Nanobody design against translation initiation factor IF-1

The target was IF-1 from Chlorobium luteolum, a small protein that helps bacterial ribosomes begin translation. The binder was a nanobody, and both chains were numbered sequentially rather than by an antibody scheme.

Target sequence: MAKEEAIEIEGVILEALPNAQFKVKLENSLEVLAHVSGKIRMHYIRILPGDKVKVQISPYDISKGRITYRYK

Starting nanobody: QVQLQESGGGLVQPGGSLRLSCAASGTTLSRNITGWYRQAPGKERELVASIFPLGLTNYAESVEGRFTISRDNVKNTLYLQMNSLKPEDTAMYYCRDFTRKSWGQGTQVTVSS

Predicted starting complex, target first:
């Protein structure tokens, strides 16, 4: 199943970019480009630098991620 | 229930080597982002190295070229080979499963002349 292939890791938002994309520093210190999930957009959740987030990463393309949750 | 058990720490002279092991149960390390942290007395815990499911690795600048992270998928065990050890490497070393957000109990590494 597609869910079993996604890798989850926490990170902190470094910078907001155009088109609802964000630079995120993952807990393992790597930086990735991440977009917000449709759920986050549908609930009008604002994502700001410094926010702690959960990021899903494909094992086949680790340069990109999907933000699925904002903590606090 | 995830359990991470570190071993292999000890006392070593500068320039020496140690290999740390982290045996895992309740999680499959090859499916997760995993790694090693260390914490010296009075200092904040810092990332040492991490490894992705398909083998990509990331190292702190202070250890790059001296330490090597690796994983044995059959034994479900994470390793840290530490070469050219320095007194500054003295710390408690912790295994971390970033995906399951789990810690091991730590193993002490002491480098002294």
């Amino acid at each position: 199943m597609a869910k079993e292939e996604a890798i989850e890791i926490e990170g902190v938002i470094l910078e907001a970019l155009p088109n609802a994309q964000f630079k995120v520093k993952l807990e393992n210190s790597l930086e990735v480009l991440a977009h917000v999930s449709g759920k986050i957009r549908m609930h009008y959740i604002r994502i700001l630098p410094g926010d702690k987030v959960k990021v899903q990463i494909s094992p086949y393309d680790i340069s990109k991620g999907r933000i699925t949750y904002r903590y606090k | 229930q995830v359990q991470l058990q570190e071993s292999g720490g000890g006392l070593v002279q500068p320039g020496g080597s140690l290999r740390l092991s982290c045996a895992a149960s309740g999680t499959t390390l090859s499916r997760n982002i995993t790694g090693w942290y260390r914490q010296a007395p009075g200092k904040e815990r810092e990332l040492v190295a991490s490894i992705f499911p398909l083998g990509l690795t990331n190292y702190a600048e202070s250890v790059e070229g001296r330490f090597t992270i690796s994983r044995d998928n059959v034994k479900n065990t994470l390793y840290l080979q530490m070469n050219s050890l320095k007194p500054e490497d003295t710390a408690m070393y912790y295994c971390r499963d970033f995906t399951r957000k789990s810690w091991g109990q730590g193993t002490q590494v002491t480098v002294s002349s």

The site on the target covered strand residues I7, E8, I9, E10, L26, S29 and L30, and loop residues E27, N28, P59, Y60, I62 and Y71. Every structure and binding outcome described here was computed, not measured. Each round made one or more swaps in the running best, initially the starting nanobody, and compared the variant with it.

Round 1 made the swap I33N in CDR1, where the isoleucine had rested against the target's I7, I9 and N28. The variant ranked far lower and was dropped. It could not be placed reliably on the target. The likely reason was that a polar amide made a poor partner for two hydrophobic isoleucines.

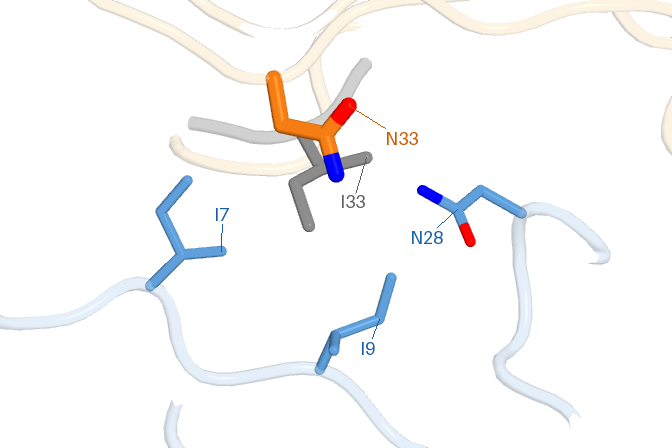
I33N near the target's I7, I9 and N28, with the old side chain gray, the new one orange and target residues blue. These views use one predicted model apiece and draw its polar contacts as dashes; some don't hold up in repeat predictions, and the text doesn't count them.

Round 2 tried F98W in CDR3. The phenylalanine had lain against the target's I9, E27 and N28. Predicted binding was weaker, and F98 stayed. No dependable pose emerged, perhaps because the larger indole ring did not fit among those residues.

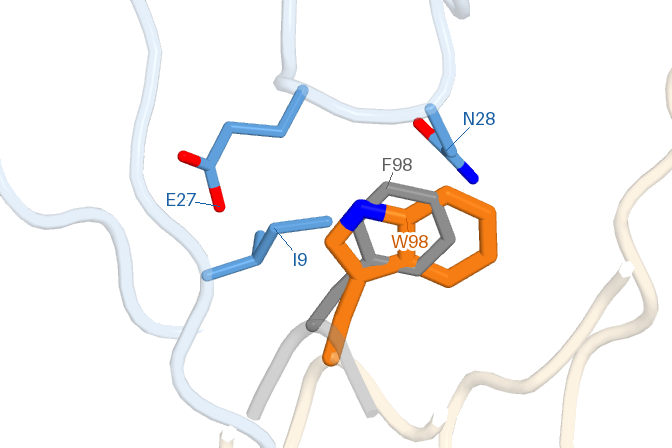
F98W with the target's I9, E27 and N28.

Round 3 combined R31L in CDR1 with F52I in CDR2. R31 had only grazed the target's I7, while F52 had covered its L30 and I62. The pair underperformed in silico and was set aside. The binding mode was uncertain. Isoleucine may have covered that hydrophobic patch less well than a ring, but the swaps were not tested separately.

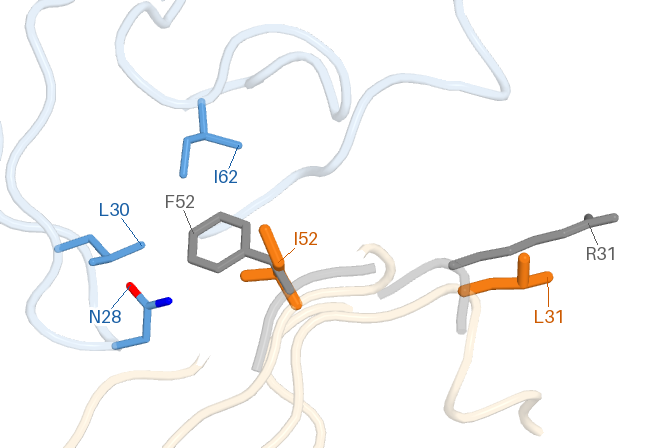
F52I and R31L with the target's N28, L30 and I62.

In round 4, F98H put a smaller, polar ring in place of the phenyl that touched the target's I9, E27 and N28. This design ranked lower and was not kept. Histidine reached the same residues and added a hydrogen bond to E27, but the binder's I33 lost touch with the target's N28, and its T99 no longer nestled against E8. The new bond apparently did not make up for looser packing.

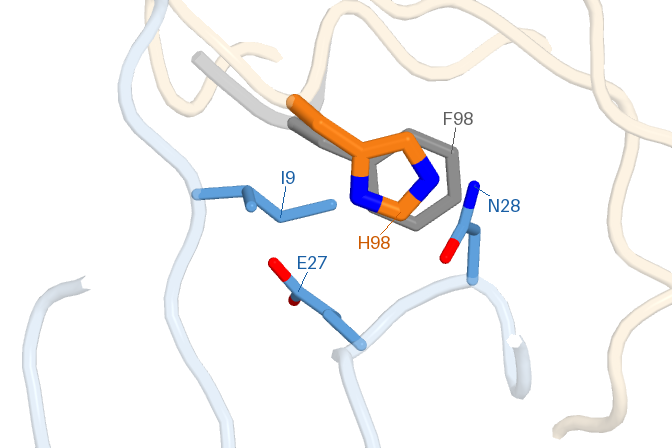
F98H with the target's I9, E27 and N28.

Round 5 tested F98Y, adding a hydroxyl to the ring beside the target's I9, E27 and N28. Modelled binding was weaker, so phenylalanine remained. Tyrosine kept those neighbours without forming a hydrogen bond, and the binder's I33 again lost contact with the target's N28. The hydroxyl may have added bulk and polarity with nothing in return.

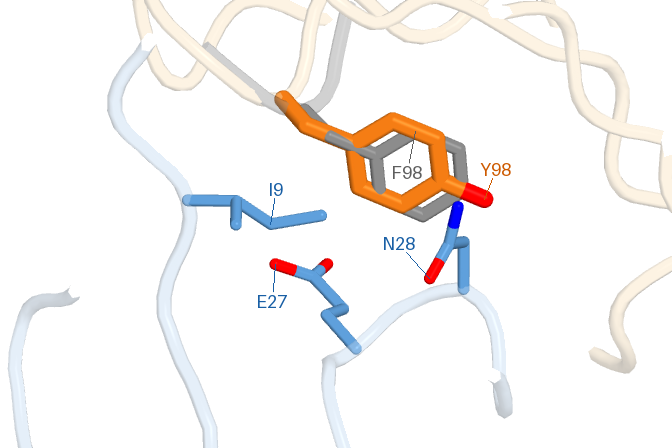
F98Y with the target's I9, E27 and N28.

Round 6 made N58M in CDR2. The asparagine had hydrogen-bonded to the backbone of the target's N28 and touched its L30. The variant outperformed the starting design in silico and became the running best. Methionine gave up the hydrogen bond but stayed against L30. Elsewhere, the binder's L54 gained contact with the target's P59, while its framework residue Y37 lost a hydrogen bond to the backbone of E27. A nonpolar partner for L30, or a small shift in pose, may have outweighed the lost bonds in this setting.

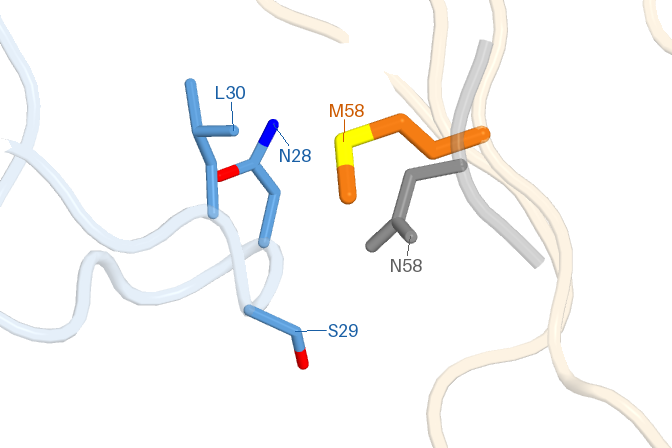
N58M with the target's N28, S29 and L30.

Round 7 tried K101R in CDR3, where lysine had lain alongside the target's E10 and formed a salt bridge with it. Predicted binding was essentially unchanged, and the running best kept K101. Arginine preserved both the contact and the salt bridge, suggesting that either long, positive side chain could serve.

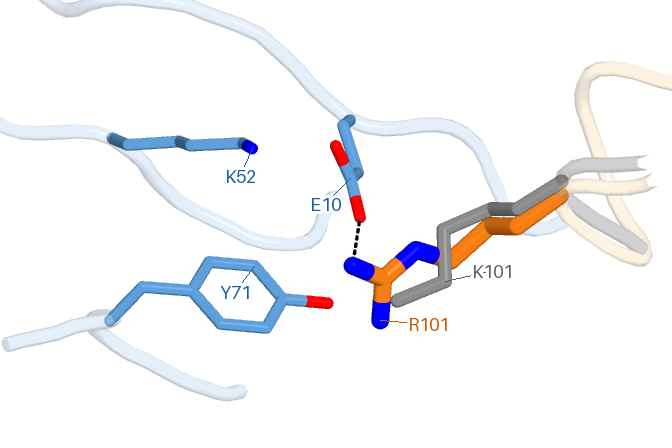
K101R with the target's E10, K52 and Y71.

In round 8, K101D reversed the charge of that same partner for the target's E10. The design ranked far lower and was discarded. Aspartate put a negative charge close to the glutamate, so an attraction had probably become a repulsion.

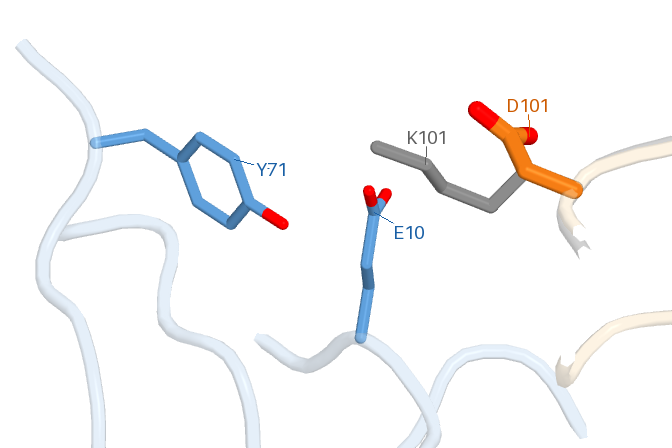
K101D with the target's E10 and Y71.

Round 9 paired R31S with F98Q. The arginine had brushed the target's I7, and the phenylalanine had sat against I9, E27 and N28. Predicted binding was much weaker, and neither swap was kept. The variant had no trustworthy placement. Glutamine may have been too polar beside I9, although R31S could also have contributed.

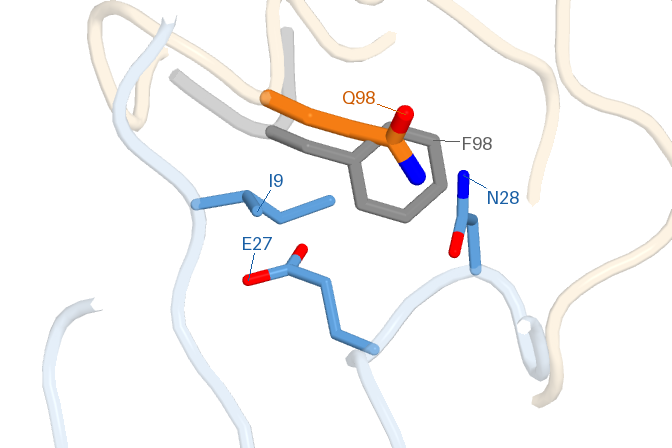
F98Q with the target's I9, E27 and N28.

Round 10 made two CDR2 swaps, F52K and L54Y. F52 had contacted the target's L30 and I62, and L54 its P59 and Y60. Together they underperformed by a wide margin in silico and were dropped. No reliable complex was predicted. A charge against the hydrophobic patch was one plausible cause and a bulky ring beside the P59 loop another, but the round could not separate them.

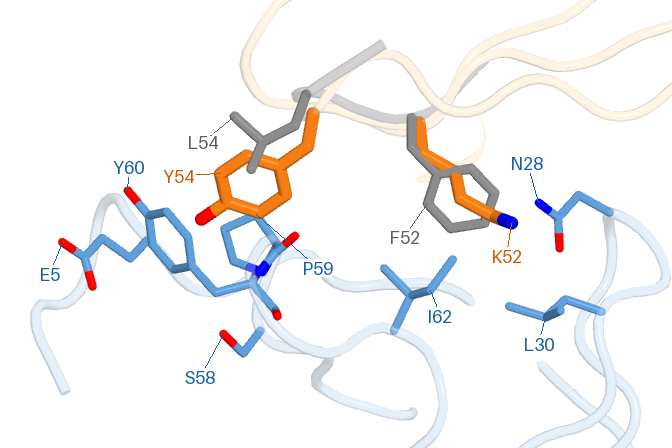
F52K and L54Y, laid onto the earlier design's pose, with the target's E5, N28, L30, S58, P59, Y60 and I62.

Round 11 brought together F52Y and F98M. The first phenylalanine had touched the target's L30 and I62, and the second its I9, E27 and N28. The variant ranked higher and became the running best, now carrying Y52, M58 and M98. Y52 hydrogen-bonded to the target's N28 and lay against N28 and I62, while M98 kept the neighbours of the ring it replaced. The binder's Y37 gained a hydrogen bond to E27, though its I33 lost contact with N28 and its S50 lost a hydrogen bond to that residue. Tyrosine plausibly added a polar anchor while keeping a ring, and flexible methionine may have fitted its space more easily, but neither could be credited alone.

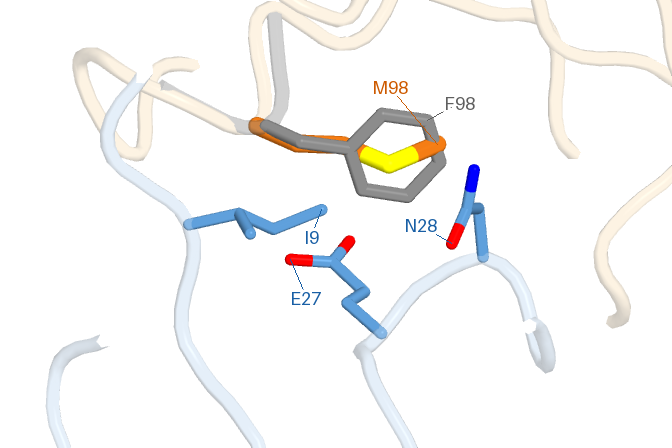
F98M with the target's I9, E27 and N28.

Round 12 combined I33V with the CDR3 swap R96S. I33 had rested on the target's I7 and I9, and R96 had formed a salt bridge with its E27. Computed binding was far weaker, leaving the running best in place. The pose could not be established. Shortening the hydrophobic side chain and removing the positive charge could each have been costly.

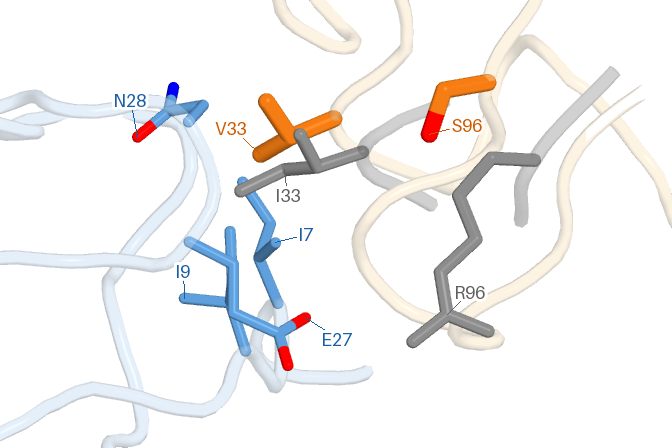
I33V and R96S with the target's I7, I9, E27 and N28.

Round 13 tested P53V in CDR2, where proline had touched the target's I7. The variant ranked much lower and was not carried forward. Valine still met I7 and also reached the target's P59, and the binder's I33 regained contact with N28. These contacts did not explain the drop. Proline restricts the backbone, so it may have been holding CDR2 in a useful shape.

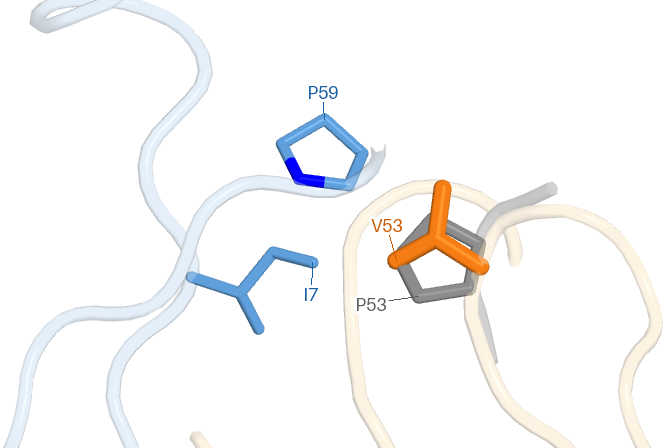
P53V with the target's I7 and P59.

Round 14 made M58N, returning the starting residue to a position where methionine had leaned on the target's L30. Predicted binding was stronger, and this became the running best. N58 kept the L30 contact and restored the hydrogen bond to the backbone of the target's N28. The binder's S50 also touched and hydrogen-bonded to N28 again. Since the opposite swap had helped in round 6, the preference evidently depended on the surroundings. With Y52 and M98 present, asparagine may have completed a better polar network around N28.

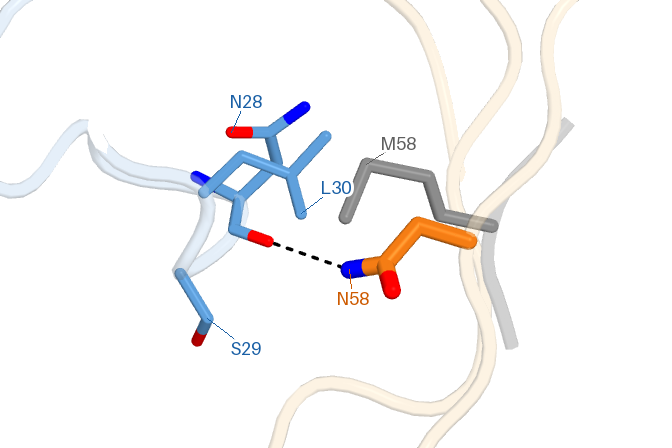
M58N with the target's N28, S29 and L30.

Round 15 repeated P53V, now with N58 in place, again replacing the proline that met the target's I7. It underperformed heavily in silico, and proline stayed. Valine touched the target's I7 and P59, and the binder's I33 picked up N28, but its S50 lost the hydrogen bond to N28. A large drop in both backgrounds supported the inference that loop shape mattered more than added contact.

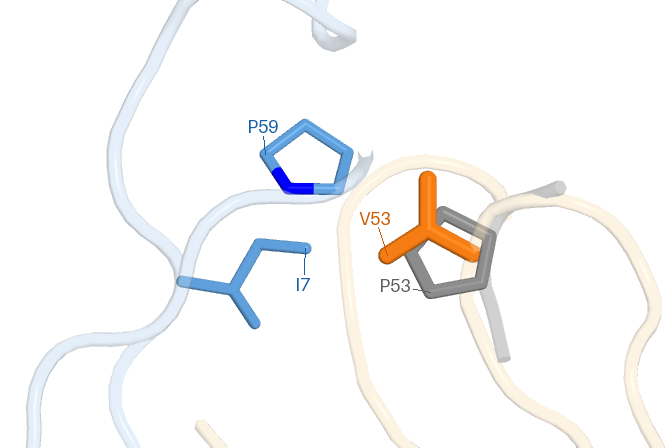
P53V with the target's I7 and P59.

Round 16 paired R31V with T99H in CDR3. R31 had been only marginally in contact with the target's I7, while T99 had sat against E8 and hydrogen-bonded to its backbone. The design ranked far below the running best and was dropped. V31 likewise just brushed I7. H99 still touched and hydrogen-bonded to E8, but the backbone bond was gone. The binder's I33 gained contact with the target's N28 as its S50 drew back from it. Losing the hold on the strand's backbone may have mattered, though R31V could not be ruled out.

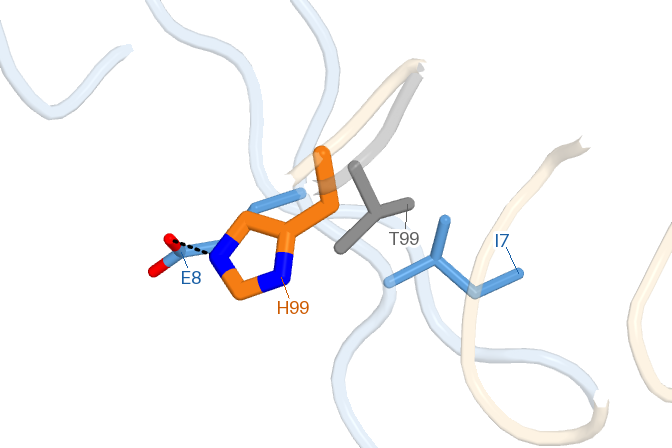
T99H with the target's I7 and E8.

Round 17 made S50G in CDR2 together with R96W. S50 had touched and hydrogen-bonded to the target's N28, and R96 had paired with its E27. Predicted binding was much weaker, so both original residues stayed. The variant found no convincing pose. Glycine lacked the hydroxyl and tryptophan the charge, so either swap could have loosened the grip on this target loop.

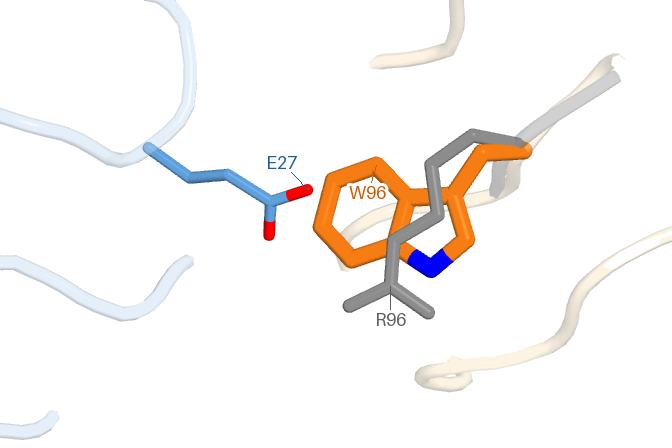
R96W, laid onto the earlier design's pose, with the target's E27.

Round 18 combined I33F and K101N. I33 had lain against the target's I7 and I9, and K101 had made the salt bridge to its E10. The pair ranked far lower and was not kept. F33 retained I7 and I9 and extended to the target's I57, and the binder's T99 gained contact with I7, but N101 scarcely reached E10. The binder's S50 and Y52 lost their hydrogen bonds to N28, and its L54 lost touch with Y60. The larger ring may have shifted the interface, and the missing salt bridge probably added to the cost.

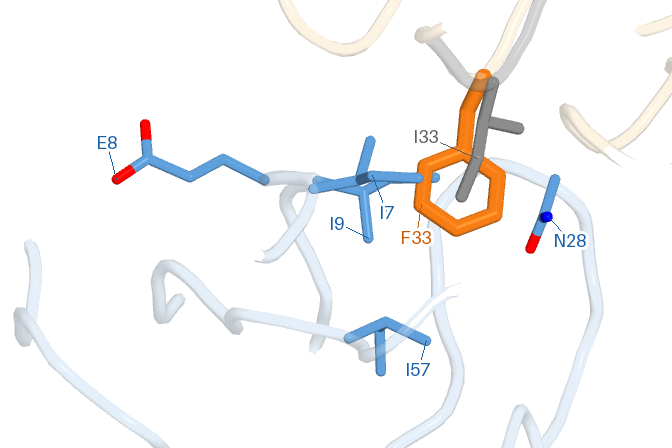
I33F with the target's I7, E8, I9, N28 and I57.

The overall best was the design from round 14, which differed from the start only by F52Y and F98M. It ranked far higher than the starting nanobody, and its interface was predicted with confidence.

Final nanobody: QVQLQESGGGLVQPGGSLRLSCAASGTTLSRNITGWYRQAPGKERELVASIYPLGLTNYAESVEGRFTISRDNVKNTLYLQMNSLKPEDTAMYYCRDMTRKSWGQGTQVTVSS

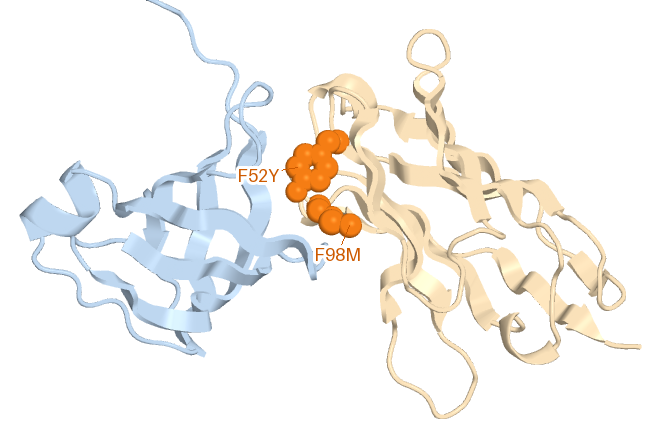
The whole final complex, with the target pale blue, the binder pale orange and the side chains that differ from the start as orange spheres.

Taken together, the predictions favored a binder that matched the target's hydrophobic patches with nonpolar side chains of the right size. Binder I33 covered the target's I7 and I9, and M98 fitted against I9, E27 and N28. In CDR2, proline at 53 met I7, while Y52 lay over L30 and I62. The binder's L54 on P59 and Y60, and its L56 on I62, completed that surface, though neither was tested alone.

The predictions also favored specific polar partners. The target's N28 took hydrogen bonds from binder S50, Y52 and N58, with L47 alongside, although the choice at 58 depended on the other swaps. The target's E27 paired with R96 and Y37, the backbone of its E8 with T99, and its E10 with either lysine or arginine at 101.

The clearest things to avoid, by these predictions, were asparagine at binder position 33, valine in place of P53, a negative charge at 101, and larger or more polar rings at 98. Variants that removed R96, T99 or the ring at 52 also ranked lower, though always alongside a second swap. An added contact or hydrogen bond was not enough on its own to improve predicted binding.